# An antibody Fv against an EthD domain-containing protein

The binder covers a surface of helices, a strand and neighboring loops on an EthD domain-containing protein from Alphaproteobacteria. Exposed hydrophobic side chains lie there among acidic and basic ones.

Target sequence: MAHATLIVTCSGGTYFDRDHYVDVHLPLALACWQRHGLESASAYFPRDADATDVSVGIYRFRDEDALHAALASAETEAVMADVPRFTDATVSRIVGTPL

Starting Fv: VH: QVQLKESGPGLVAPSQSLSITCTVSGFSLSLYEVSWIRQPPGKGLEWLGVILIDDKKRYNSAFLSRLSISKDNSKSQVFLKMNSLQTDDTAIYYCVREKHLRMDVWGAGTTVTVSS VL: DVLMTQTPLSLPVSLGDQASISCRSSQSLLLLDIYNYLEWYLQKPGQSPQLLIYKATNRFSGVPDRFSGSGSGTDFTLKINRVEAEDLGLYYCFQLLHLTHTFGGGTKLEIK

Here is the predicted structure of the unmutated complex.
């Protein structure tokens, strides 16, 4: 089974609203992408105040085709538009496939 | 049928406060955001801020200390308040409907002149 | 703040010409390799601005197909295939990814 994971890292910036990310953004992503094979969405925040990354989001999809279909879907507009509501950090992504 | 209409004081003395009301029709403030934009005479456009559907606000950093945006969903009204006006705050002020980071419908604007 | 640089400042044309307006941003407007949060507006004399293009390439409803947007990241172009009299006015690009949201300085499309 070849699950695909979207790993979204936020770094720098002047604000990051952790409560919004967990209580609004992750549920929004699940609501938008569950039909496209999103299986789970979780967040990690640094324990150390001097960490350069301010958040890591882990979005696990059924497979890589599902991940690409989700990102290309009309539902993605709502997910992306929510990002500036919780952060001005630099946002980057990695797509990973576990063995 | 989607419409936004700004109503403001016209003329304001320096150091006083500006209050503008944006009355909206044809859409709900529980489903759409409203941004404020201004345009000084003969100059370009300047984004001032936005009020989101959950009442969170985001402001242009240059105006953080003197700008306040609020709304009343039941009256279909959005309010702009700006303190400590100076003559360079003379401009046309617009309210604009927004959803998913798209500003699609603009009011006609209201002219505010700041002068002694 | 993200600096938005429009060129040219003034663009004289004859009706029927092709026109091209450049907008460059000091930071990338591409979020997660998915969307560019750049808009194009036209402000006709005496009117409020009207949306032409959103997310860099999408024509807003009712905008004629002679308007097209292109570009990604930091470099964007608005093209008008055959300029008509109703197209004359001030054109603005606008970024709404980075807070504070910022407009370009404007381009005046006018008759030669």
């Amino acid at each position: 089974m070849a699950h695909a994971t979207l790993i979204v890292t936020c770094s720098g910036g002047t604000y990051f609203d952790r409560d919004h990310y967990v209580d609004v953004h992750l549920p929004l992503a699940l609501a938008c992408w569950q039909r496209h094979g999103l299986e789970s969405a979780s967040a990690y925040f640094p324990r150390d105040a001097d960490a350069t990354d301010v958040s890591v989001g882990i979005y696990r999809f059924r497979d890589e085709d599902a991940l690409h279909a989700a990102l290309a879907s009309a539902e993605t507009e709502a997910v992306m538009a929510d990002v500036p509501r919780f952060t001005d950090a630099t946002v980057s992504r990695i797509v990973g496939t576990p063995l | 049928q989607v419409q936004l209409k700004e109503s403001g004081p016209g003329l304001v003395a320096p150091s006083q406060s500006l209050s503008i009301t944006c009355t909206v029709s044809g859409f709900s403030l529980s489903l759409y955001e409203v941004s404020w934009i201004r345009q000084p005479p003969g100059k370009g456009l300047e984004w001032l801020g936005v009020i989101l559907i959950d009442d969170k606000k985001r402001y242009n950093s240059a105006f953080l200390s003197r700008l306040s945006i609020s709304k009343d969903n039941s009256k279909s009204q959005v309010f702009l308040k700006m303190n400590s006006l100076q003559t360079d705050d003379t401009a046309i002020y617009y309210c604009v409907r927004e959803k998913h980071l798209r500003m699609d419908v603009w009011g006609a604007g209201t002219t505010v002149t700041v002068s002694s | 703040d993200v600096l938005m640089t429009q060129t040219p400042l003034s663009l004289p044309v004859s009706l029927g010409d092709q026109a091209s307006i450049s907008c460059r941003s000091s930071q990338s407007l591409l979020l997660l390799d998915i969307y560019n949060y750049l808009e194009w507006y036209l402000q006709k004399p005496g009117q409020s601005p009207q949306l032409l293009i959103y997310k860099a390439t999408n024509r807003f409803s009712g905008v004629p197909d002679r308007f097209s947007g292109s570009g990604s990241g930091t470099d964007f172009t608005l093209k008008i295939n055959r300029v008509e009299a109703e197209d004359l006015g001030l054109y603005y690009c606008f970024q709404l990814l980075h807070l504070t949201h910022t407009f370009g300085g404007g381009t005046k499309l006018e008759i030669k």

HC and LC denote the binder's heavy and light chains, each numbered sequentially rather than by an antibody scheme. All structures and binding outcomes described here are computed, not measured.

## The helical face

In trial 1, HC p.Leu101Lys is predicted to weaken binding greatly. The original CDR-H3 leucine rests against target Ala81 and Pro84, whereas the lysine variant cannot be placed reliably on the target. This nonpolar patch probably offers a charged group little compensation for lost water.

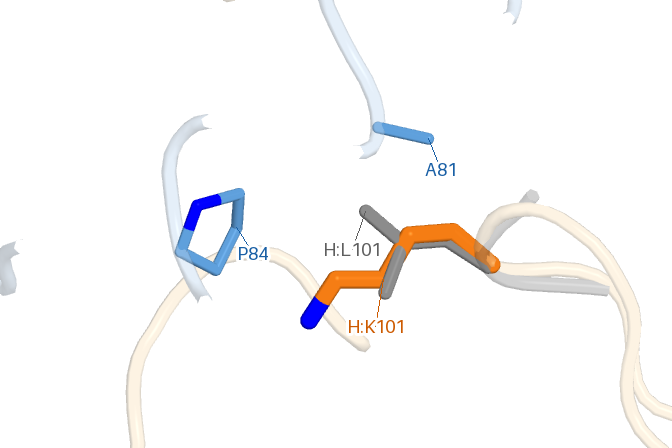
HC p.Leu101Lys is overlaid on the parent pose near target Ala81 and Pro84, with the old side chain gray, the new one orange and target residues blue. Throughout, dashed lines are the polar contacts of just the one model drawn; the text follows the consensus of the predictions, so the two can differ.

Trial 2 combines HC p.Leu101Pro with LC p.Leu97Phe and ranks far worse. In the parent sequence, HC Leu101 covers target Ala81 and Pro84, and LC Leu97 in CDR-L3 grazes that proline. The variant yields no dependable complex. Proline may distort the loop, or phenylalanine may crowd the interface.

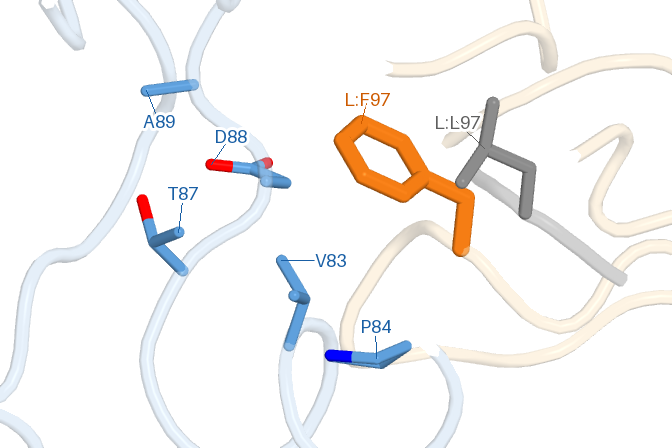
LC p.Leu97Phe is shown near target Val83, Pro84 and Asp88.

LC p.Tyr37Asn, in trial 3, is expected to hurt binding. The CDR-L1 tyrosine lightly touches target Glu77, Met80 and Ala81, but asparagine, presumably too short, makes no lasting contact. HC Arg58 gains a salt bridge to target Asp17, while contacts elsewhere with target His20, Thr76 and Glu77 disappear.

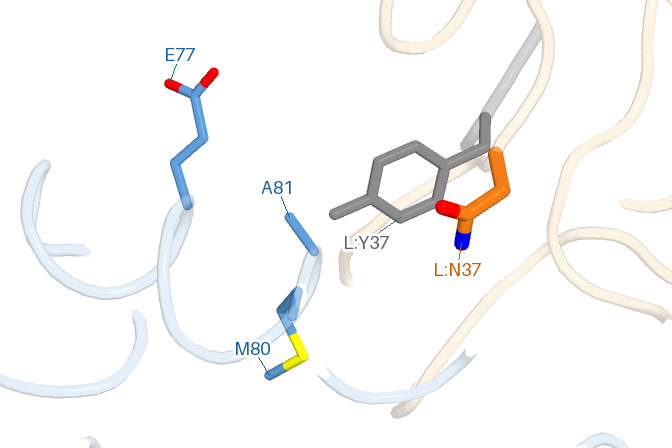
LC p.Tyr37Asn appears beside target Glu77, Met80 and Ala81.

## The margins of the interface

Trial 4 introduces HC p.Ile53Thr, which ranks better and joins the parent sequence. Neither side chain at this CDR-H2 position steadily contacts the target in this comparison, and HC Lys56 loses its salt bridge to target Asp17. These contacts do not explain the gain.

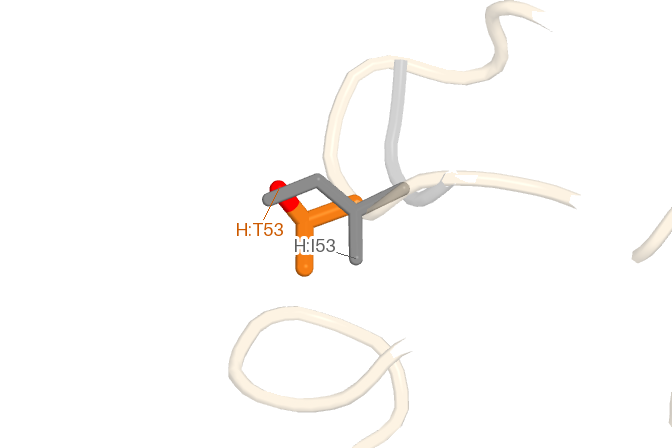
HC p.Ile53Thr is shown with no target residue close enough to draw.

With HC p.Leu31Lys in trial 5, the ranking is essentially unchanged, and the mutation is not kept. Neither leucine nor lysine engages the target from this CDR-H1 position, which may explain the tolerance.

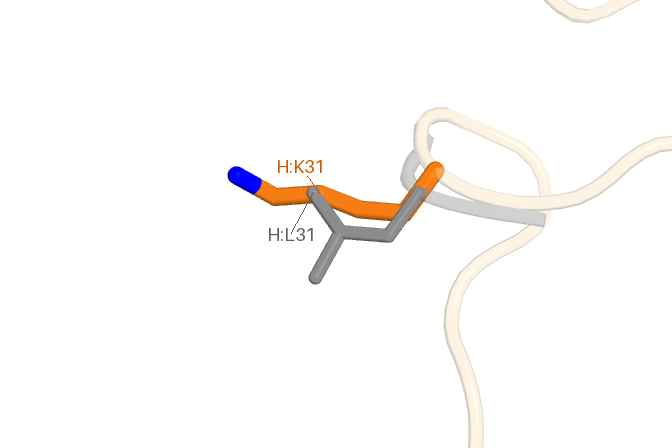
HC p.Leu31Lys has no target residue within drawing range.

Trial 6 pairs LC p.Ile34Leu with LC p.His98Lys and is strongly disfavored by the calculation. Beforehand, LC Ile34 in CDR-L1 lies against target Thr76 and Met80, while LC His98 in CDR-L3 has no stable partner. Afterward, the binding geometry is uncertain, and this trial alone cannot assign the loss to either mutation.

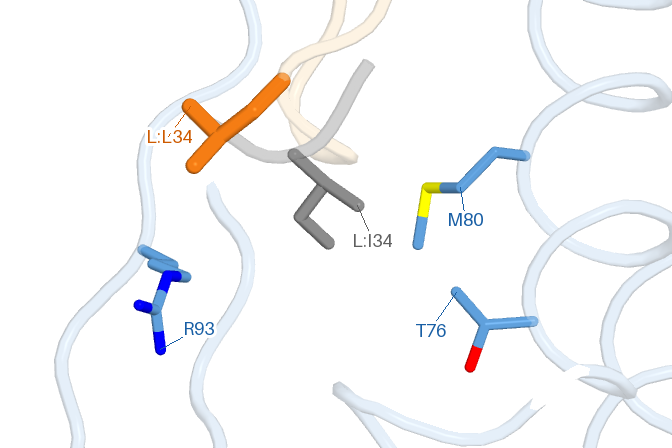
LC p.Ile34Leu is drawn with target Thr76, Met80 and Arg93.

## Charged sites and neighboring nonpolar patches

In trial 7, the variant with HC p.Glu33Asp and HC p.His100Met is predicted to bind more tightly, and both mutations are carried forward. The shorter CDR-H1 acid preserves the salt bridge to target Arg85. In CDR-H3, methionine covers target Glu77, Ala78 and Ala81, as histidine does.

Elsewhere, HC Lys56 regains its salt bridge to target Asp17 and HC Arg58 meets target Tyr15, although contacts with target His20 and Thr76 lapse. Flexible, nonpolar methionine may suit the alanines, but either mutation could supply the benefit.

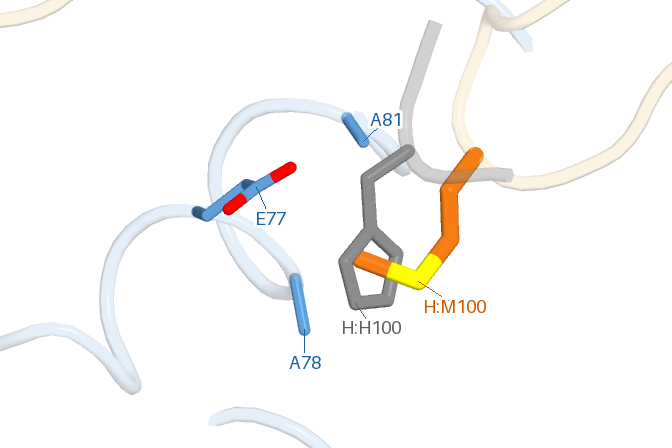
HC p.His100Met is shown against target Glu77, Ala78 and Ala81.

Trial 8, LC p.Leu31Ile, ranks worse. Leucine in CDR-L1 reaches target Met80, Val83 and Val91, whereas isoleucine misses Val83. Packing by other binder residues against target Asp17, Asp88 and Ser92 is also lost. Branching nearer the backbone apparently fits this hydrophobic cluster less well.

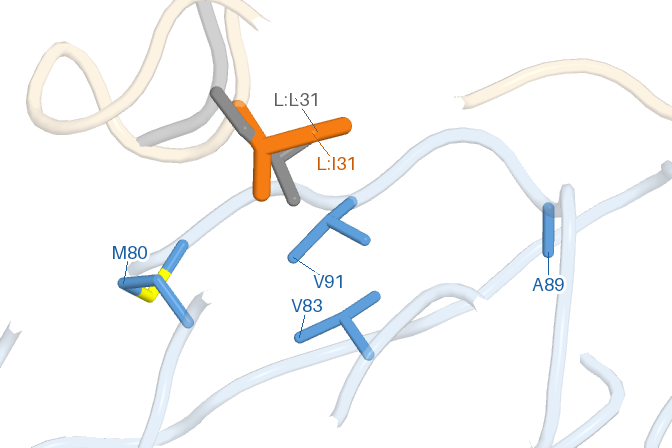
LC p.Leu31Ile appears among target Met80, Val83, Ala89 and Val91.

HC p.Lys56Asp, in trial 9, is expected to hurt binding severely. The CDR-H2 lysine lies against target Asp17 and forms a salt bridge with it; the variant has no reliable placement. Since trial 4 tolerates losing that bridge, repulsion between the two acids is a likelier cause than the missing bridge alone.

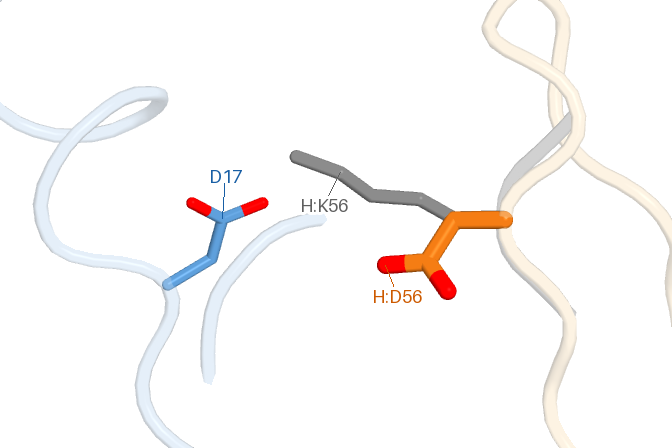
HC p.Lys56Asp is superimposed on the parent pose beside target Asp17.

Trial 10 tests LC p.His98Lys alone, which is favored by the calculation and enters the parent sequence. Where histidine has no persistent contact, lysine lies along target Asp88 and hydrogen-bonds to its backbone. Neighboring LC Leu99 exchanges packing against Asp88 for a hydrogen bond from its own backbone. Lysine's reach plausibly secures this loop, and the result casts suspicion on LC p.Ile34Leu in trial 6.

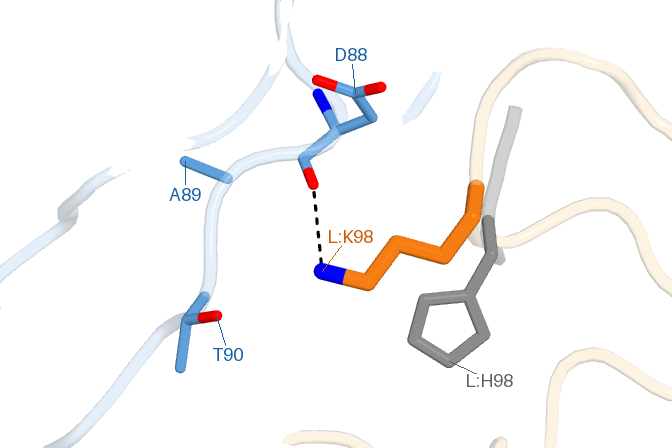
LC p.His98Lys is drawn beside target Asp88, Ala89 and Thr90.

## The surface around target Met80 and the flanking loops

In trial 11, HC p.Leu101Val with LC p.Leu31Tyr ranks far below the parent sequence. The HC leucine ordinarily contacts target Ala81 and Pro84, and the LC leucine contacts target Met80, Val83 and Val91. No trustworthy arrangement emerges once both are replaced. Valine may be too short or tyrosine too bulky, but their effects are not separated.

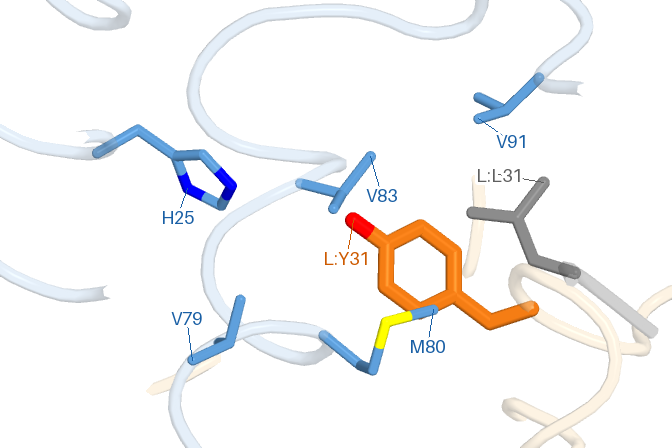
LC p.Leu31Tyr is overlaid on the parent pose near target Met80, Val83 and Val91.

The LC p.Tyr35Leu variant of trial 12 is predicted to bind much more weakly. The CDR-L1 tyrosine spans target Glu77 and Met80, while leucine retains only Met80, suggesting that the broad ring matters. A salt bridge gained between LC Lys55 and target Glu77 does not compensate, nor does HC Leu52 settling against target Arg85.

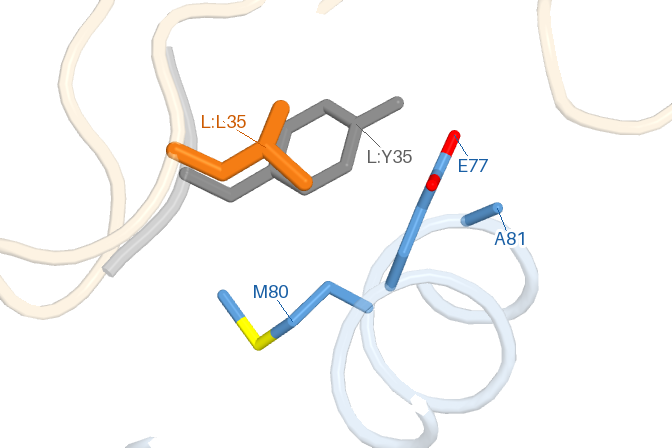
LC p.Tyr35Leu is shown with target Glu77, Met80 and Ala81.

Trial 13 combines HC p.Met100Thr and LC p.Leu99Thr, a pair predicted to weaken binding sharply. At HC position 100, packing across target Glu77, Ala78 and Ala81 dwindles to a faint contact with Ala81. LC Leu99 rests on target Tyr15 and hydrogen-bonds to Asp88, but threonine only brushes them.

The salt bridge from HC Arg102 to target Glu77 and the contact of LC Leu31 with target Val83 also disappear, although LC Asn58 gains a hydrogen bond to Glu77. Threonine is probably too small or polar at one or both sites.

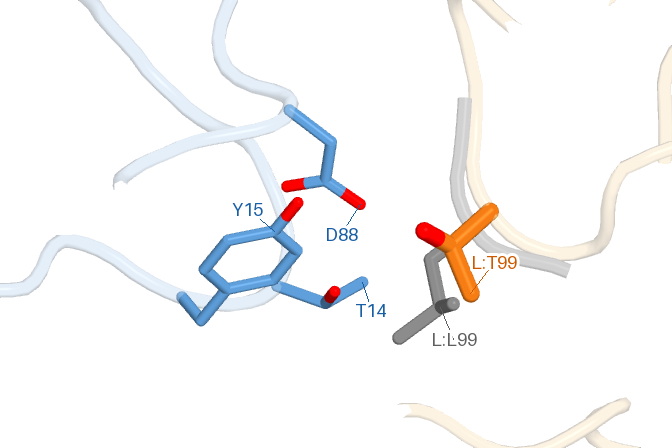
LC p.Leu99Thr appears near target Thr14, Tyr15 and Asp88.

LC p.Ile34Leu with LC p.Leu96Ser, in trial 14, ranks far worse. In the parent sequence, LC Ile34 contacts target Leu71 and Met80, and LC Leu96 skims target Pro84; the variant cannot be positioned with confidence. Together with trial 6, this suggests that isoleucine's shape matters, although its replacement is never tested alone.

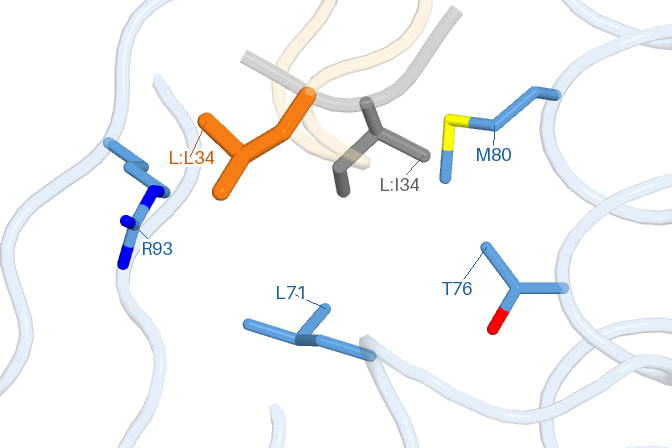
LC p.Ile34Leu is shown among target Leu71, Thr76, Met80 and Arg93.

Trial 15, LC p.Tyr35Phe, is disfavored by the calculation. Phenylalanine preserves the packing against target Glu77 and Met80. Elsewhere, HC Leu52 gains contact with target Arg85, and LC Leu32 loses its backbone hydrogen bond to target Arg93. The penalty is smaller than with leucine, suggesting that both ring and hydroxyl contribute, though the parent's contacts show no direct role for the hydroxyl.

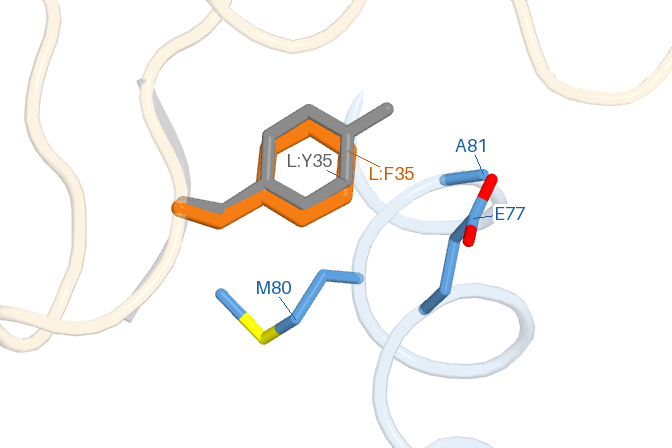
LC p.Tyr35Phe is drawn against target Glu77, Met80 and Ala81.

## The whole interface

Best design overall: VH: QVQLKESGPGLVAPSQSLSITCTVSGFSLSLYDVSWIRQPPGKGLEWLGVILTDDKKRYNSAFLSRLSISKDNSKSQVFLKMNSLQTDDTAIYYCVREKMLRMDVWGAGTTVTVSS VL: DVLMTQTPLSLPVSLGDQASISCRSSQSLLLLDIYNYLEWYLQKPGQSPQLLIYKATNRFSGVPDRFSGSGSGTDFTLKINRVEAEDLGLYYCFQLLKLTHTFGGGTKLEIK

This design carries HC p.Glu33Asp, HC p.Ile53Thr, HC p.His100Met and LC p.His98Lys. It ranks far better than the starting Fv, and its interface is predicted with confidence. In this model, HC Thr53 hydrogen-bonds to target Arg85, a contact not seen when the mutation is introduced.

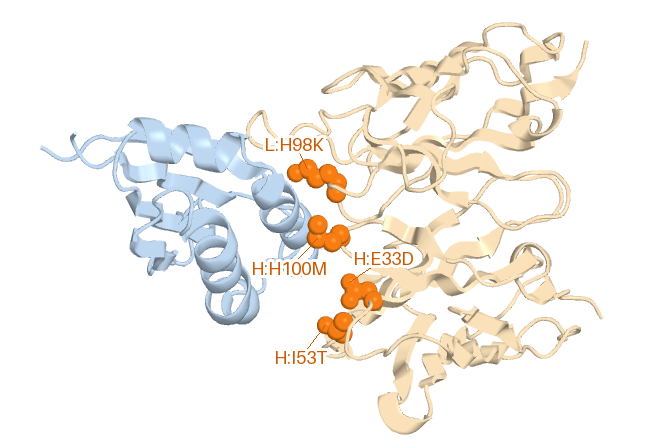
The final complex shows the target in pale blue and the binder in pale orange, with side chains that differ from the start as orange spheres.

The predictions favor closely fitted hydrophobic side chains over the target's helical face and adjoining strand. HC Met100 and Leu101 cover the area around target Ala81, while LC Leu31, Leu32 and Ile34 surround target Met80, supported by tyrosines at LC positions 35 and 37.

Around this core, they favor complementary charges: HC Asp33 opposite target Arg85, HC Lys56 opposite target Asp17, and HC Arg102 opposite target Glu77. A long hydrogen-bond donor, LC Lys98, suits the backbone of target Asp88, with nonpolar LC Leu99 against target Tyr15.

The calculations argue against putting lysine on the nonpolar patch at target Ala81 and Pro84, facing target Asp17 with an acid, or trimming the two LC tyrosines. Even exchanging leucine and isoleucine in the core can weaken predicted binding, so shape appears to matter alongside hydrophobicity.